Computational redesign of a two-helix minibinder against an Mrr domain-containing protein

The target was the restriction endonuclease type IV Mrr domain-containing protein from Methanohalophilus sp. RSK, of which the sequence used here may be a single domain.

Target sequence: MFVGFVFIEFILYKNKINPDYNTQDTNNKCLYSHPEKNTNRNKQNQSVNKGNLFEKYVVDRLDPEYFSIVEWTTDVSRKHSRTVESDMNPDLVVRFKPSNEMFAIECKYRSHLHNNKLEWSNDGQRARYLQFSLERNMPVFIVIGLGGYPEHPDNIFCIPLEQAKYSGLYPSLFGKYYHDPSKDFFWNGSELR

Starting binder, 63 residues: MSEEEKEKKEIKKKAKEIIKPLIKIVKYLVKKLEEAGENKKLKKKLEKMKQKVINIMEILIFL

Structure prediction before any mutation:
Amino acid sequence: MFVGFVFIEFILYKNKINPDYNTQDTNNKCLYSHPEKNTNRNKQNQSVNKGNLFEKYVVDRLDPEYFSIVEWTTDVSRKHSRTVESDMNPDLVVRFKPSNEMFAIECKYRSHLHNNKLEWSNDGQRARYLQFSLERNMPVFIVIGLGGYPEHPDNIFCIPLEQAKYSGLYPSLFGKYYHDPSKDFFWNGSELR
Amino acid sequence: MSEEEKEKKEIKKKAKEIIKPLIKIVKYLVKKLEEAGENKKLKKKLEKMKQKVINIMEILIFL
Repeated sequence: MFVGFVFIEFILYKNKINPDYNTQDTNNKCLYSHPEKNTNRNKQNQSVNKGNLFEKYVVDRLDPEYFSIVEWTTDVSRKHSRTVESDMNPDLVVRFKPSNEMFAIECKYRSHLHNNKLEWSNDGQRARYLQFSLERNMPVFIVIGLGGYPEHPDNIFCIPLEQAKYSGLYPSLFGKYYHDPSKDFFWNGSELR
Repeated sequence: MSEEEKEKKEIKKKAKEIIKPLIKIVKYLVKKLEEAGENKKLKKKLEKMKQKVINIMEILIFL
């Protein structure tokens, strides 16, 4: 049973048995390609699901040995399209335990660029994050997953909010803030890396 | 597991044992920064020491 056990297998797969009925590792690509999700409502649900998957990816890479999640703004009210005051906040408020420093993270996932720009926000949303940063006296980072899948993006960027000056960002800007997807995040005292 | 993989894993394990004392040093330096008040020269020295310890932590965490 080479294929299908994650623990030590497996390179070898046990003959090309069709895994349709076999439980296997999660393949979120199939979920996003399902034909029934071509309506406008289904497209919105797929976009929300991708955002939630990427948000979980980011949390999973904040090693609890070094980070604690102080606030996580992803409650039921957003799932029911209801707006609450906390929905105006970044997705996460995080503490780096060694130094007790805090920062906030807004998670964005995008499958591709539009007109060679990474469209991450609008002016209203950006203004709210700037206000949050001033009021809470902490930096805000825009953590963007680009390409691949939300749960394993091809590229990740950790962009300081003050550098994300426009709703669309060119590669010459966001490329400076590349994060290796194979590594957990780290806080160096001024930037999330 | 190959012998090379066993050695790498052991080195990472030993590096992790060093990280906890480094965290204690960072916490001590944060406390001294708070105590320094408006002494800019002392704060600059303490920030530089703290940054060096954090840099070492990063190296050890991602070996």

Structures and outcomes alike are predictions from a computational model, and none has been tested by experiment.

The first design combined Val30Ile on the binder's first helix with Lys50Met on its second, and computed binding went down sharply. In the starting binder, Val30 packed against the target's Ser99, while Lys50 only came near the target's Glu101. The variant was not placed with confidence, so its new contacts cannot be read. Methionine carries no charge, and losing a positive group near an acidic residue may have contributed, but the two replacements cannot be separated. The starting binder remained the working design.

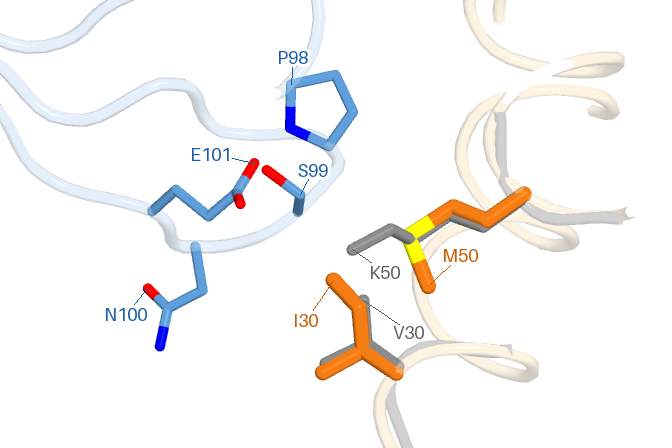
Val30Ile and Lys50Met laid onto the earlier design's pose, with the old side chains in gray, the new ones in orange and the target's Pro98, Ser99, Asn100 and Glu101 in blue. Here and below, any dashes link polar atoms that lie close in one sampled model; the text counts only contacts that most of the models share.

The next design paired Gln51Thr with Ile61Tyr, both on the second helix, and computed binding went up. Ile61 had packed against the target's Tyr66 and Phe186. Tyr61 kept both contacts, packed on Asp184 as well, and hydrogen-bonded to Asp63 and Asp184. Gln51 had hydrogen-bonded to the backbone of the target's Asn188, whereas Thr51 made only slight contact there. The binder's Glu47 also came close to the target's Glu101, a pairing of like charges. The gain probably came from Tyr61, whose side chain is both aromatic and polar, though the pair was never split. This variant became the working design.

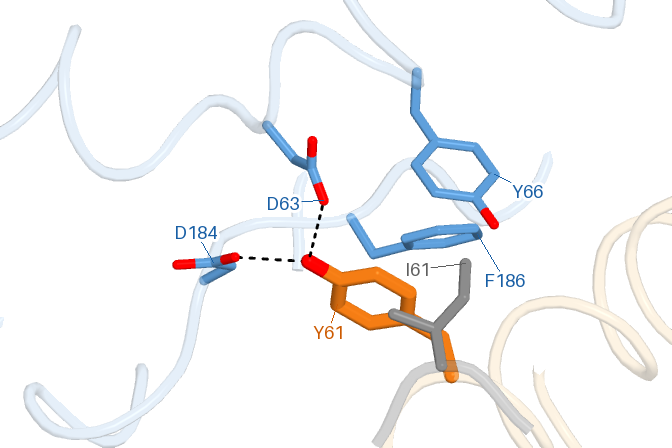
Ile61Tyr beside the target's Asp63, Tyr66, Asp184 and Phe186.

Met57Tyr and Tyr61His were then introduced together on the second helix, and the result was computed to be strongly unfavorable. Met57 had packed on the target's Pro98 and Phe186, and Tyr61 had made the contacts just described. The model gave no reliable placement for the variant. Histidine is smaller than tyrosine and lacks its hydroxyl, so it may have served this mixed greasy and acidic site less well, but Tyr57 could equally have been at fault. The working design was unchanged.

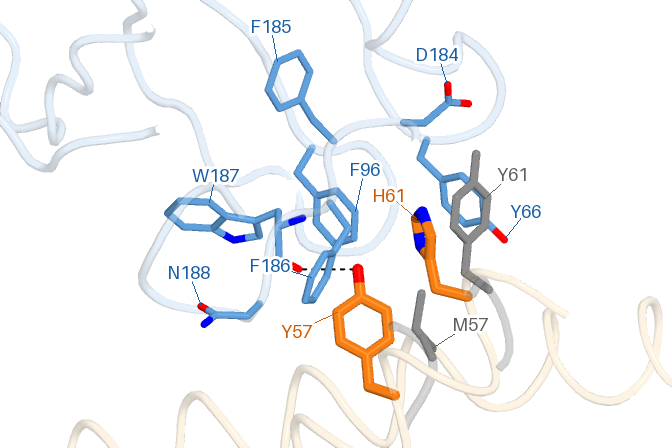
Met57Tyr and Tyr61His near the target's Tyr66, Phe96, Asp184, Phe185, Phe186, Trp187 and Asn188.

The following design carried Lys27Gln on the first helix and Glu58Asp on the second, and computed binding went down by a large margin. Lys27 had packed on the target's Pro98, and Gln27 scarcely reached it. Glu58 had packed on Phe186 and formed a salt bridge with the target's Arg193. Asp58 kept both interactions and added packing on Asn188 and Arg193, while the binder's Phe62 lost its packing on Asp184. The weakened contact at Pro98 may have mattered, but these changes do not account for so large a drop. Neither replacement was carried forward.

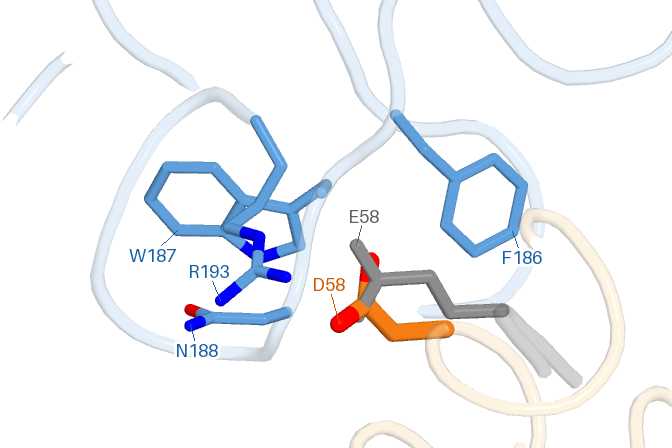
Glu58Asp near the target's Phe186, Trp187, Asn188 and Arg193.

Glu58Asp appeared again, this time with Tyr61Met, and the combination was computed to be highly unfavorable. Before the change, Glu58 held Arg193 while Tyr61 packed on Tyr66, Asp184 and Phe186 and hydrogen-bonded to the two aspartates. The predicted placement was too uncertain to show what replaced these contacts. Methionine can fill greasy space but cannot offer a hydroxyl to Asp63 and Asp184, which is a plausible part of the loss. The working design stayed as it was.

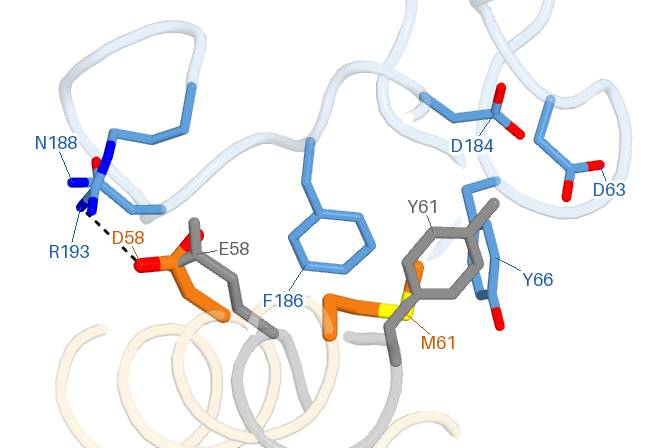
Glu58Asp and Tyr61Met near the target's Asp63, Tyr66, Asp184, Phe186, Asn188 and Arg193.

In the next design, Ile19Leu on the first helix accompanied Glu58Val on the second, and computed binding again fell steeply. Ile19 had packed on the target's Tyr66, and Glu58 had paired with Arg193 while packing on Phe186. No dependable arrangement was predicted for the variant. Valine has no charge with which to answer Arg193, so losing the salt bridge is a reasonable suspect. The leucine is a milder change, but its share is unknown. Both positions kept their earlier residues.

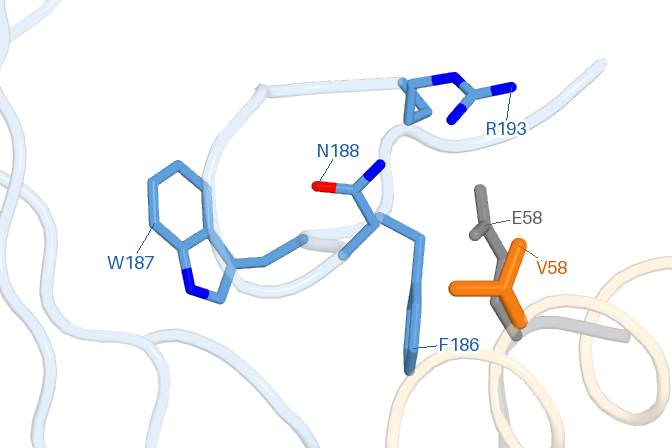
Glu58Val near the target's Phe186, Trp187, Asn188 and Arg193.

Val26Trp, on the first helix, was tried with Tyr61Leu on the second, and computed binding went down greatly. Val26 had packed on the target's Pro98 and Ser99, and Tyr61 had spanned Tyr66, Phe186 and the acidic pair Asp63 and Asp184. The model was not confident where the variant sat. Tryptophan is much larger than valine and may not have fitted, while leucine lacks the polar group of tyrosine. Either could have done the damage, and the working design was retained.

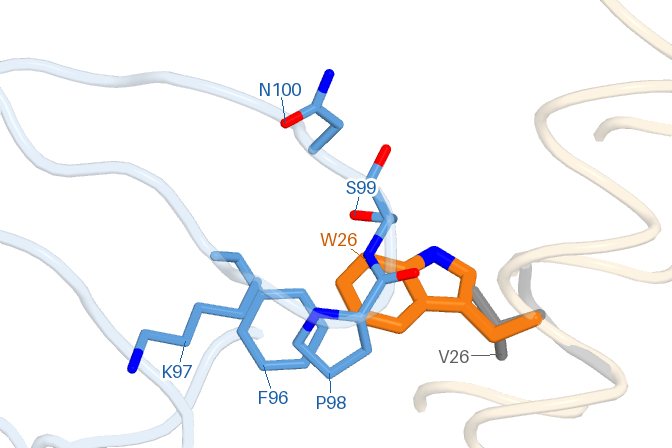
Val26Trp laid onto the earlier design's pose, near the target's Phe96, Lys97, Pro98, Ser99 and Asn100.

The design after that joined Lys27Val on the first helix to Phe62Tyr near the end of the second, and it was computed to be far less favorable than the working design. Val27 made only marginal contact with the target's Pro98, where Lys27 had packed. Tyr62 kept the packing of Phe62 on Lys183, Asp184 and Phe186 and added hydrogen bonds to the backbone of Asp184 and Phe186. The binder's Ile54 also gained packing on Gly189. With contacts improved at position 62, the shorter valine is the likelier source of the loss, although this pair alone could not settle it. Neither change was kept.

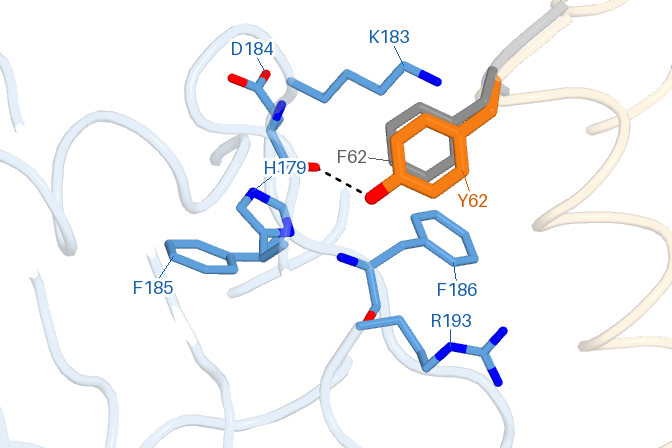
Phe62Tyr near the target's His179, Lys183, Asp184, Phe185, Phe186 and Arg193.

Ile54Asn and Tyr61Glu came next, both on the second helix, and computed binding dropped heavily. Ile54 had packed on the target's Phe96 and Asn188, and Tyr61 had made its usual contacts. The variant could not be placed with confidence. Glutamate would bring a negative charge towards Asp63 and Asp184, where repulsion is expected, and asparagine is a polar substitute for a greasy side chain beside Phe96. Both replacements are therefore suspect, and both were set aside.

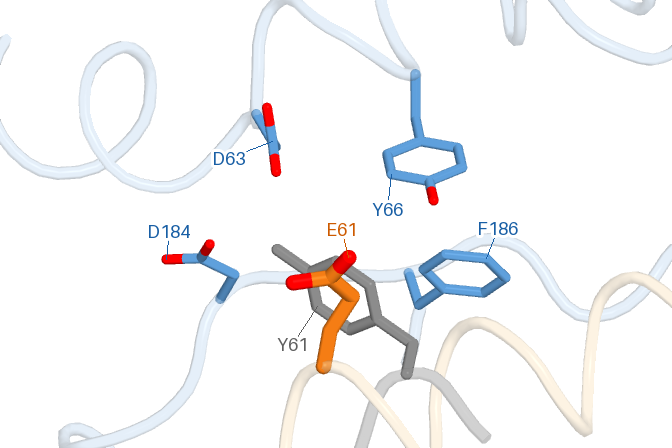
Tyr61Glu laid onto the earlier design's pose, near the target's Asp63, Tyr66, Asp184 and Phe186.

Phe62Tyr returned in the next design, now with Lys45Ile on the same helix, and computed binding went up. Position 45 had no steady contact with the target before or after the change. Tyr62 again kept the packing on Lys183, Asp184 and Phe186, and it hydrogen-bonded to the backbone of Asp184, Phe186 and Arg193. Ile54 gained packing on Gly189, and Glu58 gained packing on Arg193. The added hydroxyl on an aromatic ring already in place probably explains much of the gain, though a contribution from Ile45 cannot be excluded. This variant became the working design.

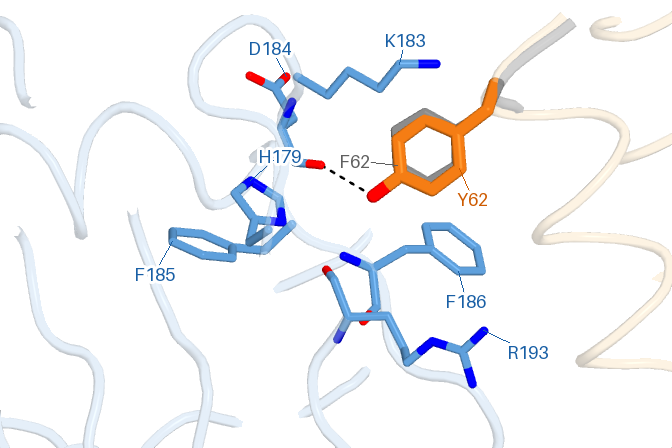
Phe62Tyr near the target's His179, Lys183, Asp184, Phe185, Phe186 and Arg193.

Glu58Thr and Tyr62Gln were then combined on the second helix, and computed binding went down sharply. Thr58 packed on the target's Phe186 and Asn188 and hydrogen-bonded to the backbone of Trp187, but the salt bridge with Arg193 was gone. Gln62 packed only on Phe186. Its side chain still hydrogen-bonded to the backbone of Arg193, and its own backbone bonded to Lys183. The loss of a charge pair at one position and an aromatic ring at the other fits the fall, without showing which weighed more. The working design did not change.

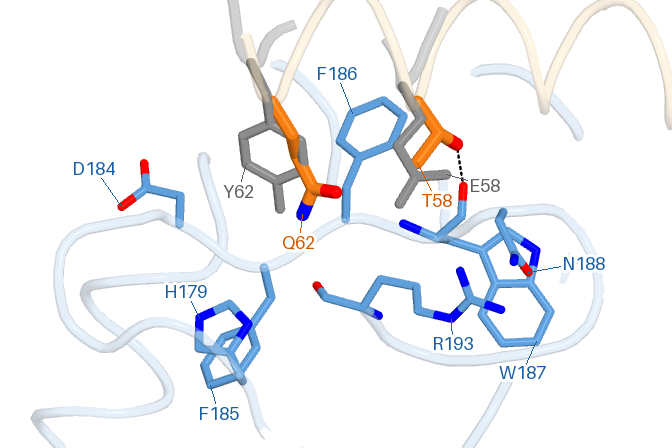
Glu58Thr and Tyr62Gln near the target's His179, Asp184, Phe185, Phe186, Trp187, Asn188 and Arg193.

Ile23Val on the first helix and Glu58Asp on the second made up the following design, which was computed to be strongly unfavorable. Val23 still packed on the target's Pro98, as Ile23 had. Asp58 packed on Phe186 and Asn188 but no longer touched Arg193 or formed the salt bridge. Aspartate has the same charge as glutamate on a shorter side chain, which may have left it unable to hold Arg193 here. The smaller valine may also have cost something, and both positions kept their earlier residues.

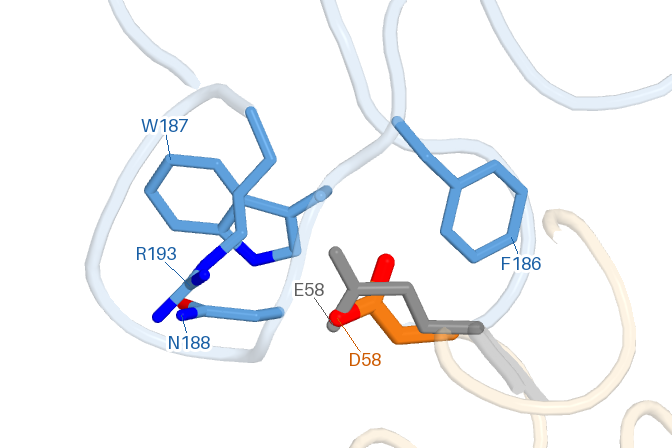
Glu58Asp near the target's Phe186, Trp187, Asn188 and Arg193.

The next design brought Ile45Lys and Thr51Gln together, returning both positions to their starting residues, and computed binding was essentially unchanged. Lys45, like Ile45, made no steady contact with the target. Gln51 regained the hydrogen bond to the backbone of Asn188. Elsewhere, Ile54 exchanged its packing on Phe96 and Gly189 for Phe186, and Tyr61 lost its hydrogen bond to Asp63 while gaining contacts with Phe185. These gains and losses may have offset one another. With no improvement, Ile45 and Thr51 stayed in the working design.

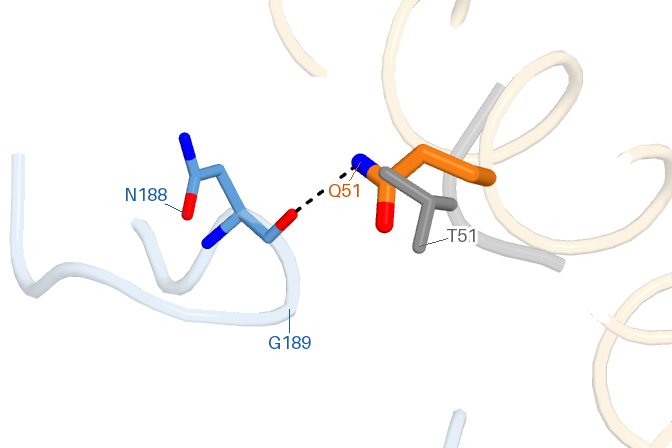
Thr51Gln near the target's Asn188 and Gly189.

Lys27Arg and Glu58Gln followed, one on each helix, and computed binding went down, though less severely than in most of the unfavorable designs before it. Arg27 made only light contact with the target's Lys97 and Pro98. Gln58 still packed on Phe186 but lost both the packing and the salt bridge with Arg193. Glutamine is close to glutamate in size but uncharged, so the missing charge is a likely cause, with a possible share from Arg27, which brought a positive group near Lys97. The working design was kept.

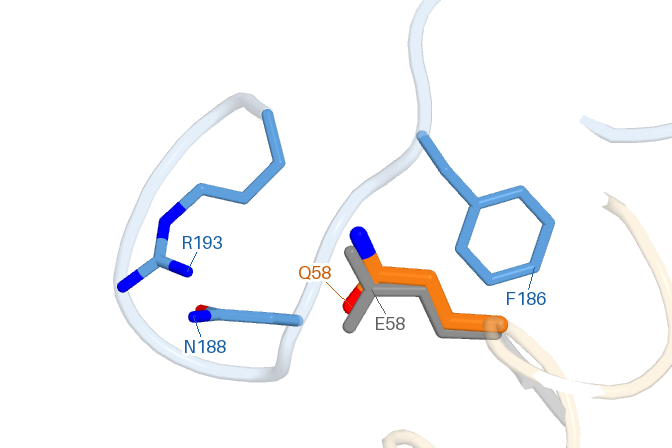
Glu58Gln near the target's Phe186, Asn188 and Arg193.

Met57Leu was paired with Tyr61Ile on the second helix, and computed binding fell by a large margin. Met57 had packed on the target's Pro98 and Phe186, and Tyr61 had joined Tyr66 and Phe186 to the acidic residues Asp63 and Asp184. The predicted placement was not trustworthy enough to give new contacts. Isoleucine, the starting residue at position 61, can pack but cannot form the hydrogen bonds of tyrosine. The effect of Leu57 remains unresolved, and neither replacement was adopted.

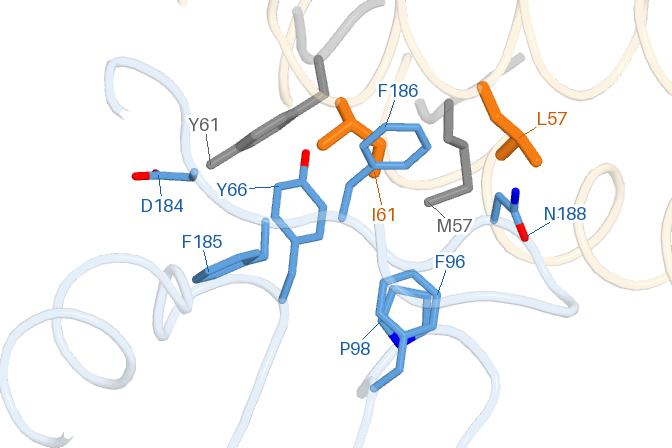
Met57Leu and Tyr61Ile near the target's Tyr66, Phe96, Pro98, Asp184, Phe185, Phe186 and Asn188.

Another design placed Val30Ser on the first helix and Thr51Arg on the second, and it was computed to be highly unfavorable. Ser30 made only faint contact with the target's Ser99, on which Val30 had packed. Arg51 brushed Asn188, Gly189 and Ser190 without settling on any of them, and Ile54 lost its packing on Gly189. Serine is smaller and more polar than valine, which may explain the weaker packing, while the long arginine may have disturbed its surroundings. The working design stood.

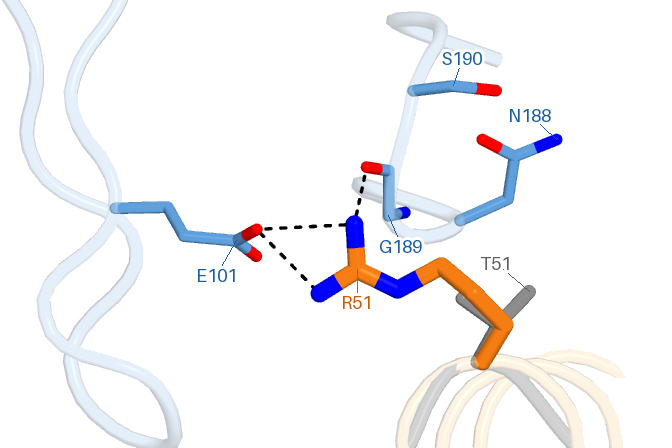
Thr51Arg near the target's Glu101, Asn188, Gly189 and Ser190.

Ile23Tyr and Lys50Ile were introduced on the first and second helices, and computed binding went down sharply. Tyr23 gained a wide set of contacts, packing on the target's Phe96, Ser99, Glu101, Trp187 and Gly189 and hydrogen-bonding to Ser99, Glu101 and Trp187. However, the whole binder shifted, and Val26 and Lys27 lost their packing around Pro98. Lys50 had formed a salt bridge with Glu101, which Ile50 gave up for packing on Phe7. The new contacts at position 23 apparently did not repay these losses. The working design was not replaced.

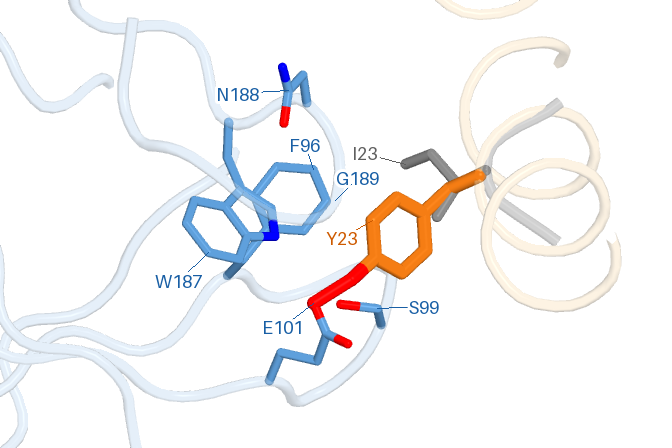
Ile23Tyr, with the old binder laid onto the new pose, near the target's Phe96, Ser99, Glu101, Trp187, Asn188 and Gly189.

The best design overall was therefore the one carrying Lys45Ile, Gln51Thr, Ile61Tyr and Phe62Tyr, and its computed binding was far better than that of the starting binder.

Best design: MSEEEKEKKEIKKKAKEIIKPLIKIVKYLVKKLEEAGENKKLKKILEKMKTKVINIMEILYYL

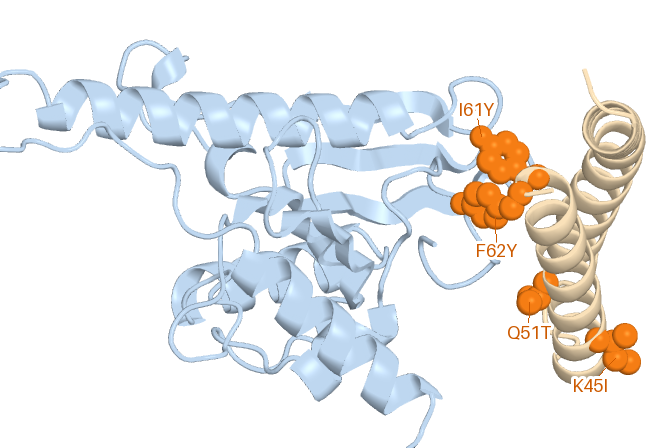
The whole complex, with the target in pale blue, the binder in pale orange and the side chains that differ from the start shown as orange spheres.

Taken together, the predictions favor a binder whose second helix ends in side chains that are both aromatic and polar. At position 61, tyrosine suited a site where the target's Tyr66 and Phe186 lie beside Asp63 and Asp184. Histidine, methionine, leucine, isoleucine and glutamate all accompanied large losses there, always with a second replacement present. At position 62, tyrosine kept the packing of phenylalanine and added hydrogen bonds to the target's backbone. It appeared in one unfavorable pair and one favorable pair, so its partner mattered, and Lys27Val is the likelier fault in the former.

Position 58 is best left as glutamate, facing Arg193 and Phe186. Aspartate, valine, threonine and glutamine were all unfavorable in combination, and even aspartate, with its charge intact, did not serve. Lysine at position 50 is favored opposite Glu101, though both uncharged substitutes were tested only in pairs.

On the first helix, the target's Pro98 and Ser99 appear to want compact, greasy side chains at positions 23, 26 and 30, with the long side chain of lysine at 27. Bulky replacements at 23 and 26 and a polar one at 30 coincided with large losses, but so did the modest changes Ile23Val and Val30Ile, so these positions seem to tolerate little. Ile19, Ile54 and Met57 are also best kept, on thinner evidence. Positions 45 and 51 looked more forgiving, since restoring both starting residues changed little, although arginine at 51 came with a large loss. Above all, the predictions advise against adding negative charge near Asp63 and Asp184, removing the partner of Arg193, or gaining new contacts at the cost of the packing around Pro98.